The target is a Rieske domain-containing protein from an Anaerolineae bacterium.

Target sequence: MSMIERRMNMSQRVFLANLSDFSEKGRQVFSVQGSSVLVIKVAEQFYAVANHCPHLGLPLASGKVEGSTITCPFHGSKFDLASGENLDWVTSFAGLKIPQWSRRLLEMGKKPTPLQTFPIIVEEGKLYIEL

Starting minibinder: QLPGKYKSYDEMSDEERVEFARRHVPIYDEGYLSPEFIRANADLLTEENLQEIRNMLLAADSPAARVMAAFFRRQIEKARERLAQ

Structure prediction before any mutation:
Amino acid sequence: MSMIERRMNMSQRVFLANLSDFSEKGRQVFSVQGSSVLVIKVAEQFYAVANHCPHLGLPLASGKVEGSTITCPFHGSKFDLASGENLDWVTSFAGLKIPQWSRRLLEMGKKPTPLQTFPIIVEEGKLYIEL
Amino acid sequence: QLPGKYKSYDEMSDEERVEFARRHVPIYDEGYLSPEFIRANADLLTEENLQEIRNMLLAADSPAARVMAAFFRRQIEKARERLAQ
Repeated sequence: MSMIERRMNMSQRVFLANLSDFSEKGRQVFSVQGSSVLVIKVAEQFYAVANHCPHLGLPLASGKVEGSTITCPFHGSKFDLASGENLDWVTSFAGLKIPQWSRRLLEMGKKPTPLQTFPIIVEEGKLYIEL
Repeated sequence: QLPGKYKSYDEMSDEERVEFARRHVPIYDEGYLSPEFIRANADLLTEENLQEIRNMLLAADSPAARVMAAFFRRQIEKARERLAQ
């Protein structure tokens, strides 16, 4: 493995919070090394994702969480929180379903794209993220 | 960093939804309905299509939907005016 690949592949834990500071069923946005990261607790699981929808970069923090999925509140793109897999793309406008012809206007030439996720680690009552 | 600071859109009150709509609507002005994008999608900007969107938003019958309907209608009208020049 080259020096560049080793540096690019090196991950480090970044401390986010004590679990005692994190509310039950809570969501919180962290600024980590210049990145905006949304952390969501669902039951006893934590998920860390980019706080920007891959569609137009709009914030995800107010998205609807159902099970392990999040739906962007602006255009309805839906993602799996664990893998980032795109499950639906540009299906609504402010929570209202849109006609099929209008989808092209709202997509703005952006193709279905997965949501960036980050590994999350819980150890000794502390929450970490790997970047 | 207080946990639980954010709520989902569907948990918002009507007033919170109106403020959410007003805060985020300007984002569309810079890139979404640019003259270049409007030209690329001019075939979609028909009166029938605009009426469909307007009727859909009015049928939602909420203060936030009316804010969005007014903004969306205005942006489309501006786009059609620019295409007519």

All structures and binding effects here were computed, and none was measured experimentally.

## Y32F+L44Q+M56Q+A60E

For Y32F+L44Q+M56Q+A60E, predicted binding was weaker than the starting design's. Originally, binder Y32 hydrogen-bonded to the target's L106 backbone, while binder L44, M56 and A60 touched target residues including W101, P99 and L96, respectively. The variant could not be placed reliably. Polar groups probably suited this greasy surface poorly, but no single substitution could be blamed.

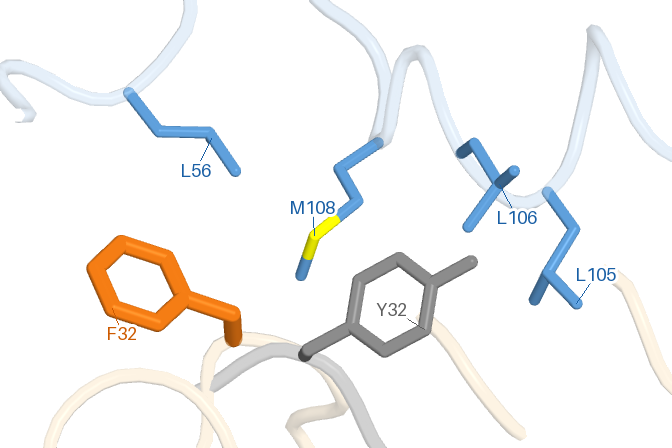
Y32F, with the old side chain gray, the new one orange, and target L56, L105, L106 and M108 blue. Dashes in these pictures mark polar contacts in a single prediction; the text goes by what most predictions agree on, which may be fewer bonds.

## Y28F

The Y28F variant's predicted affinity was roughly maintained. Binder Y28, in helix 1, had hydrogen-bonded to target H75 and rested against H75 and F93. Phenylalanine kept no stable contact, so the contacts did not explain the tolerance. The starting design remained the template.

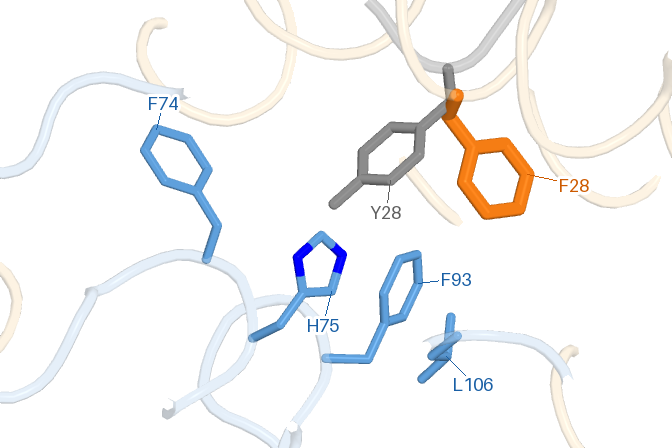
Y28F beside target F74, H75, F93 and L106.

## A64L

Variant A64L was predicted to be affinity-enhancing. The alanine in helix 4 had no persistent target contact, whereas leucine reached target A94, plausibly burying more nonpolar surface. Elsewhere, binder L33 gained target M108 and binder M68 gained target F74. This became the template.

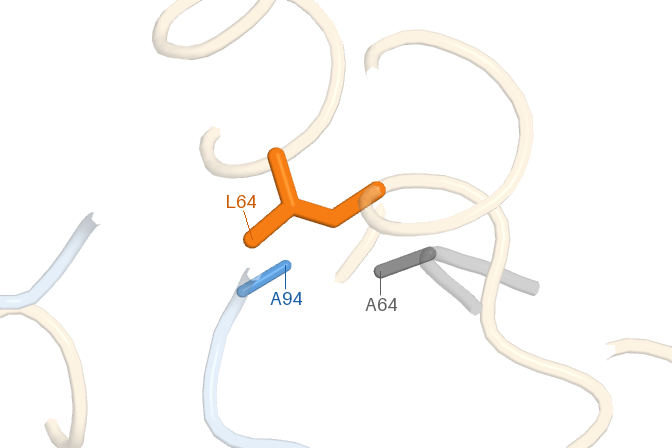
A64L beside target A94.

## F20M

With F20M, the computed strength of binding shrank. In helix 1, binder F20 had lain against target S62, P73 and F74. Methionine retained only F74, and binder H24 lost its own contact with that ring. In these surroundings, a flexible chain seemingly covered the loop less well than a flat aromatic.

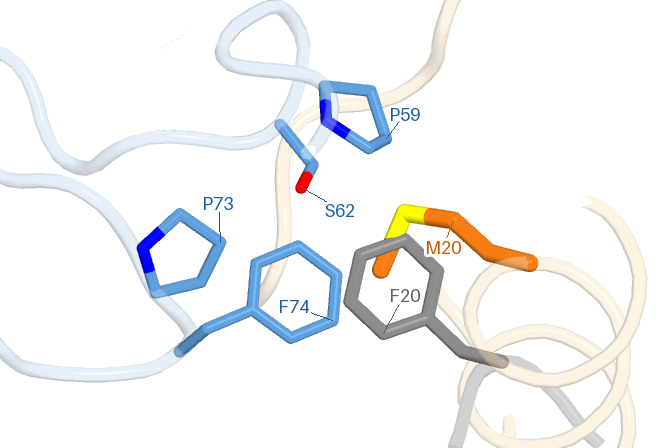
F20M near target P59, S62, P73 and F74.

## Y6W+K7L+F20Y+F72Q

Y6W+K7L+F20Y+F72Q seemed to hurt modelled binding badly. In the template, binder Y6, K7 and F20 met the target around A61 and S62, and binder F72 sat against target L105, L106 and M108. No dependable complex emerged for the variant. Glutamine facing those hydrophobic residues was one suspect, although it was not tested alone.

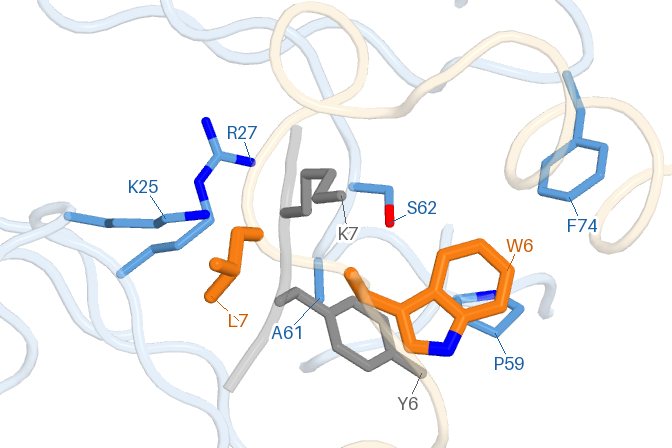
Y6W+K7L laid onto the template's pose, near target R27, A61 and S62.

## K5G+Y32F

What K5G+Y32F did to predicted binding was weaken it. Binder loop position 5 only grazed the target, before and after. In this template, binder Y32 touched target L56, M108 and K110, and phenylalanine kept the first two. Binder E52 also lost its hydrogen bond to target W101. Either substitution could have contributed.

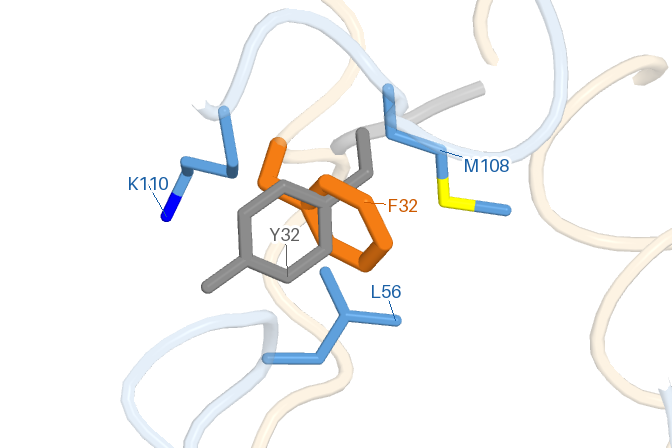
Y32F near target L56, M108 and K110.

## F72W

For F72W, binding was expected to be weaker than the template's. The larger ring in helix 4 kept target L105 and L106 and traded M108 for F93. Nearby, binder M68 lost target F74 and binder A69 lost target F93, suggesting that the extra bulk disturbed its neighbours.

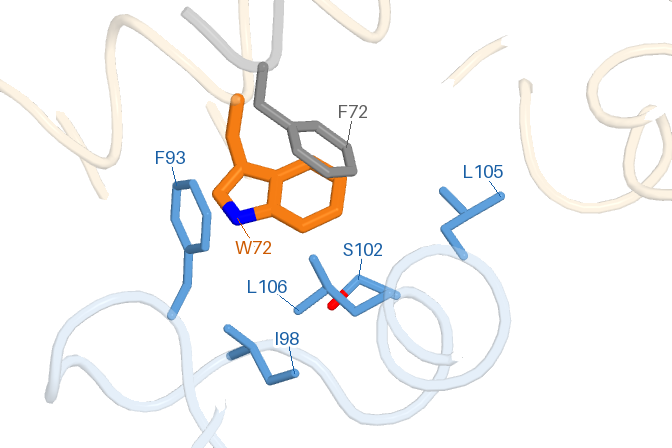
F72W, with the old binder laid onto the new pose, near target F93, L105 and L106.

## Y32F

The Y32F variant's computed affinity decreased. Without the hydroxyl, this helix 1 residue no longer held steadily against target L56, M108 or K110. The polar tip may have helped seat the ring in this template.

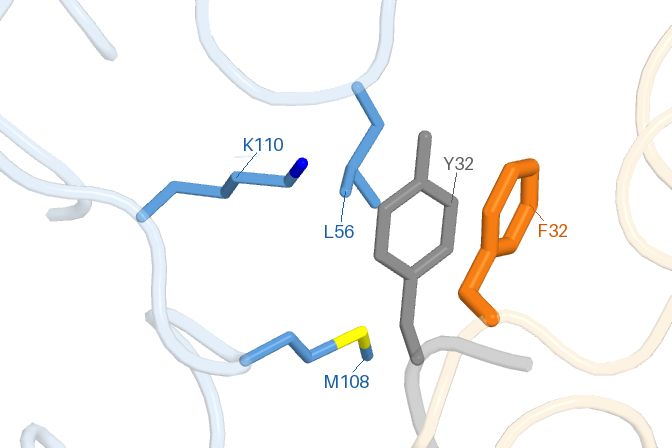
Y32F alongside target L56, M108 and K110.

## E52S+A65W

Variant E52S+A65W was modelled as sharply affinity-lowering. Binder E52, in helix 3, had touched target P99 and hydrogen-bonded to W101, and the shorter serine did neither. In helix 4, tryptophan met only target L96, as alanine had, while binder A60 lost that contact. Lost reach, crowding or both could have been responsible.

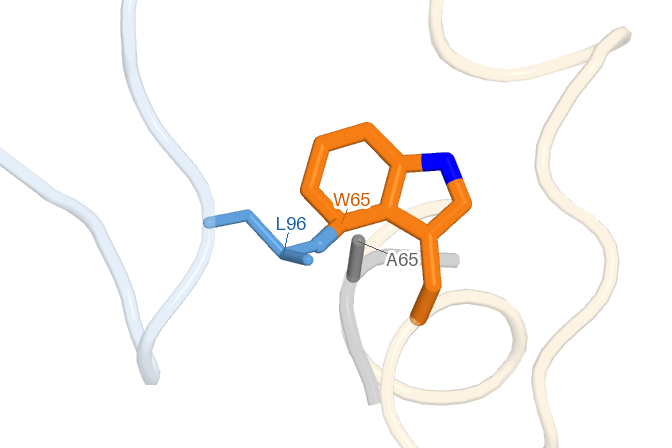
A65W beside target L96, with the old binder laid onto the new pose.

## Y32Q

For Y32Q, predicted binding strength fell. Glutamine kept none of the tyrosine's contacts with target L56, M108 and K110. Hydrogen-bonding ability alone apparently could not replace a ring against this largely nonpolar patch.

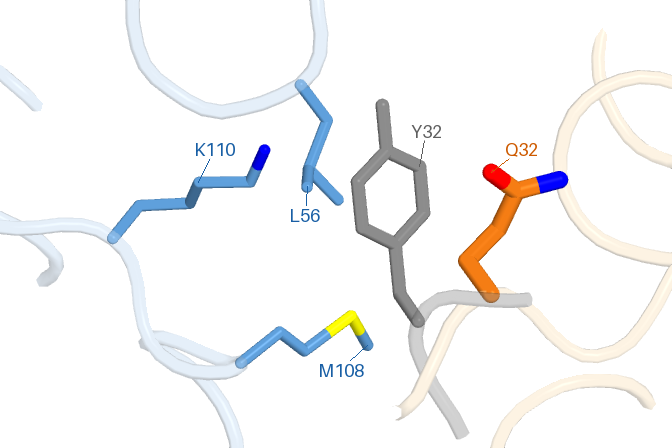
Y32Q near target L56, M108 and K110.

## G4P+F20M+H24F+Y32F

G4P+F20M+H24F+Y32F appeared to help computed binding. In helix 1, binder H24 had touched target P59 and F74, whereas F24 nestled among target L58, F74, H75 and F93. Proline, which has no backbone NH, lost the backbone hydrogen bond between binder G4 and target V29. Binder M20 kept only target F74, and binder F32 kept target L56 and M108.

Since F20M and Y32F had each lowered predicted affinity alone, better hydrophobic burial at position 24 was a tempting explanation, but no variant isolated it. All four substitutions entered the template.

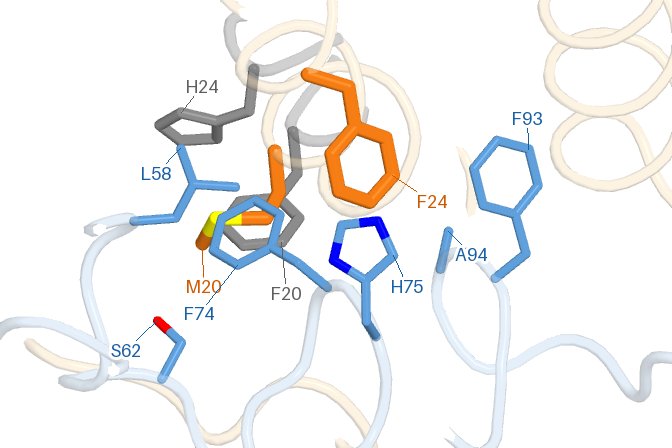
H24F+F20M, with the old binder laid onto the new pose, near target L58, F74, H75 and F93.

## K7Y+Y28F+E52A+M56H

The predicted effect of K7Y+Y28F+E52A+M56H was to weaken binding greatly. Binder position 7 lost its backbone hydrogen bond to target S62, position 28 left target M108, and position 52 still touched target W101 but could no longer hydrogen-bond to it. Binder H56 gained a hydrogen bond to the target's K97 backbone, apparently too little compensation. The binder also shifted on the target, further obscuring individual effects.

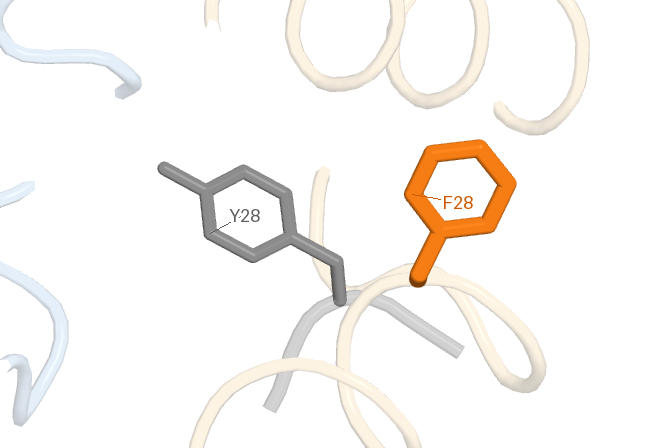
Y28F, with the old binder laid onto the new pose and no target residue close enough to draw.

## M68I

For M68I, expected binding was far weaker than the template's. From helix 4, methionine had spanned target F93, A94 and L96, while isoleucine reached only F93. Shape probably mattered, since isoleucine is also hydrophobic but is shorter and branches next to the backbone.

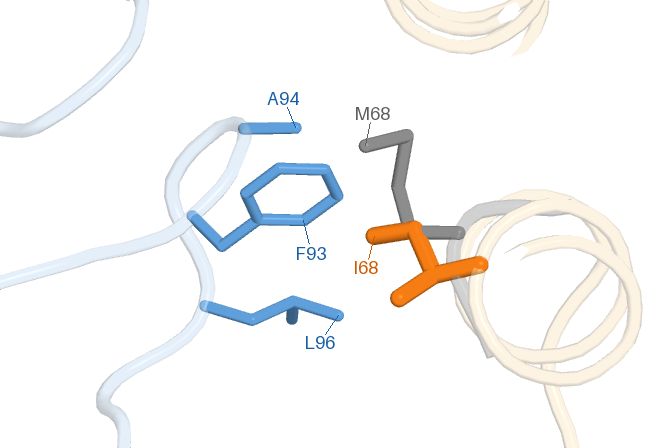
M68I beside target F93, A94 and L96.

## E19A+V25L

The E19A+V25L variant's modelled affinity increased. Both positions lay in helix 1, and neither had made lasting target contact. A19 still made none, but L25 reached target F93, which binder Y28 now touched too. Fuller burial of that ring may have helped, as may alanine's preference for helices. Both substitutions joined the template.

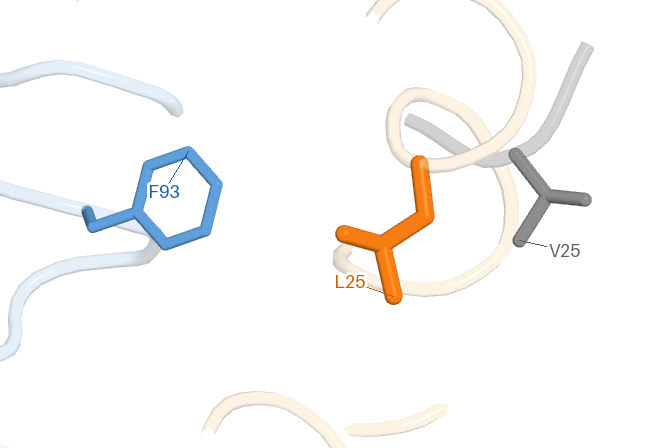
V25L beside target F93.

## Y6E+F24G+L45K+M56D

Variant Y6E+F24G+L45K+M56D was computed to be strongly affinity-lowering. Glycine only brushed the target patch around L58 and F74 that binder F24 had filled. Binder K45 lost target L105, and binder D56 lost target K97, I98 and P99. Binder E6 kept the tyrosine's partners and added a backbone hydrogen bond to target R27, but the lost hydrophobic packing presumably outweighed this.

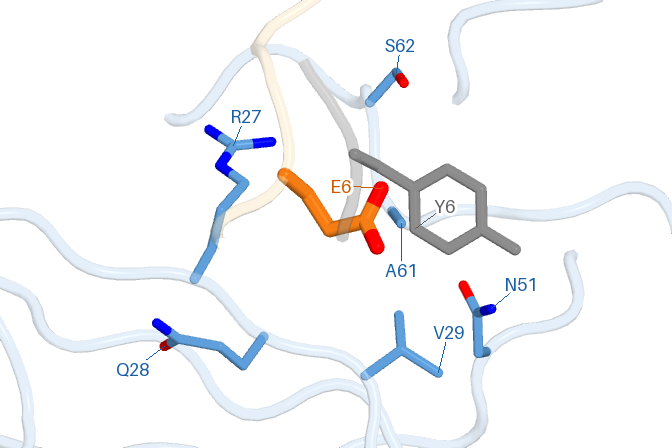
Y6E near target R27, V29 and A61.

## Y6F+M12Y+R23Y+Y28A

With Y6F+M12Y+R23Y+Y28A, predicted binding strength dropped steeply. Binder Y6 had touched target V29 and A61, binder M12 had skimmed target S62, and binder R23 had met target P59. By now, binder Y28 lay among target L56, F93 and M108 and hydrogen-bonded to target H75 and the L106 backbone. Removing that ring was plausibly costly, but the variant gave no trustworthy pose and the substitutions were not separated.

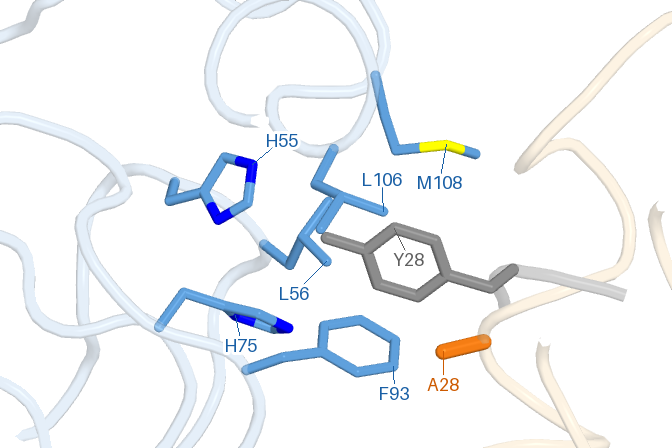
Y28A laid onto the template's pose, near target L56, H75, F93, L106 and M108.

## The resulting design

The best design carried G4P+E19A+F20M+H24F+V25L+Y32F+A64L and was predicted to bind far better than the start.

Final sequence: QLPPKYKSYDEMSDEERVAMARRFLPIYDEGFLSPEFIRANADLLTEENLQEIRNMLLAADSPLARVMAAFFRRQIEKARERLAQ

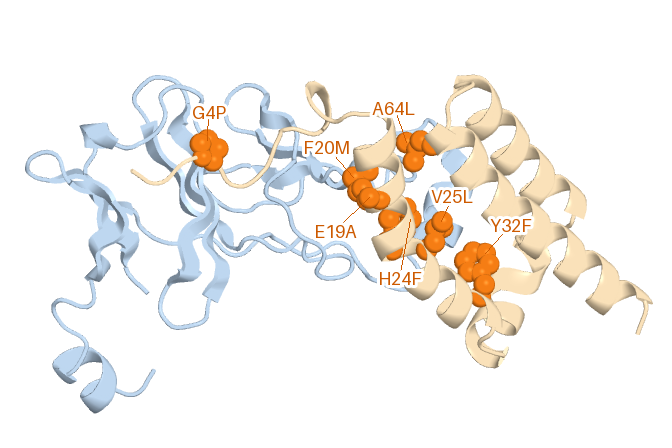
The final complex, with the target pale blue, the binder pale orange and the substituted side chains as orange spheres.

The predictions favored hydrophobic side chains long enough to cover the target's loops around F74 and F93 to L96. On the binder, that meant an aromatic at 24, leucines at 25 and 64, methionine at 68 and phenylalanine at 72, although the gains involving 24 and 25 came with other substitutions. Nonpolar binder residues at 44, 45 and 56 covered target P99, W101 and L105.

The favored design also kept hydrogen bonds from binder Y28 to target H75 and L106, from binder E52 to target W101, and from the binder backbone at 7 and 9 to target S62, though none was shown to be essential alone.

The predictions disfavored isoleucine at binder position 68, tryptophan at 72, glutamine at 32, and combinations that put polar or tiny residues against hydrophobic patches. F20M and Y32F were unfavorable alone and were carried forward only together with G4P+H24F.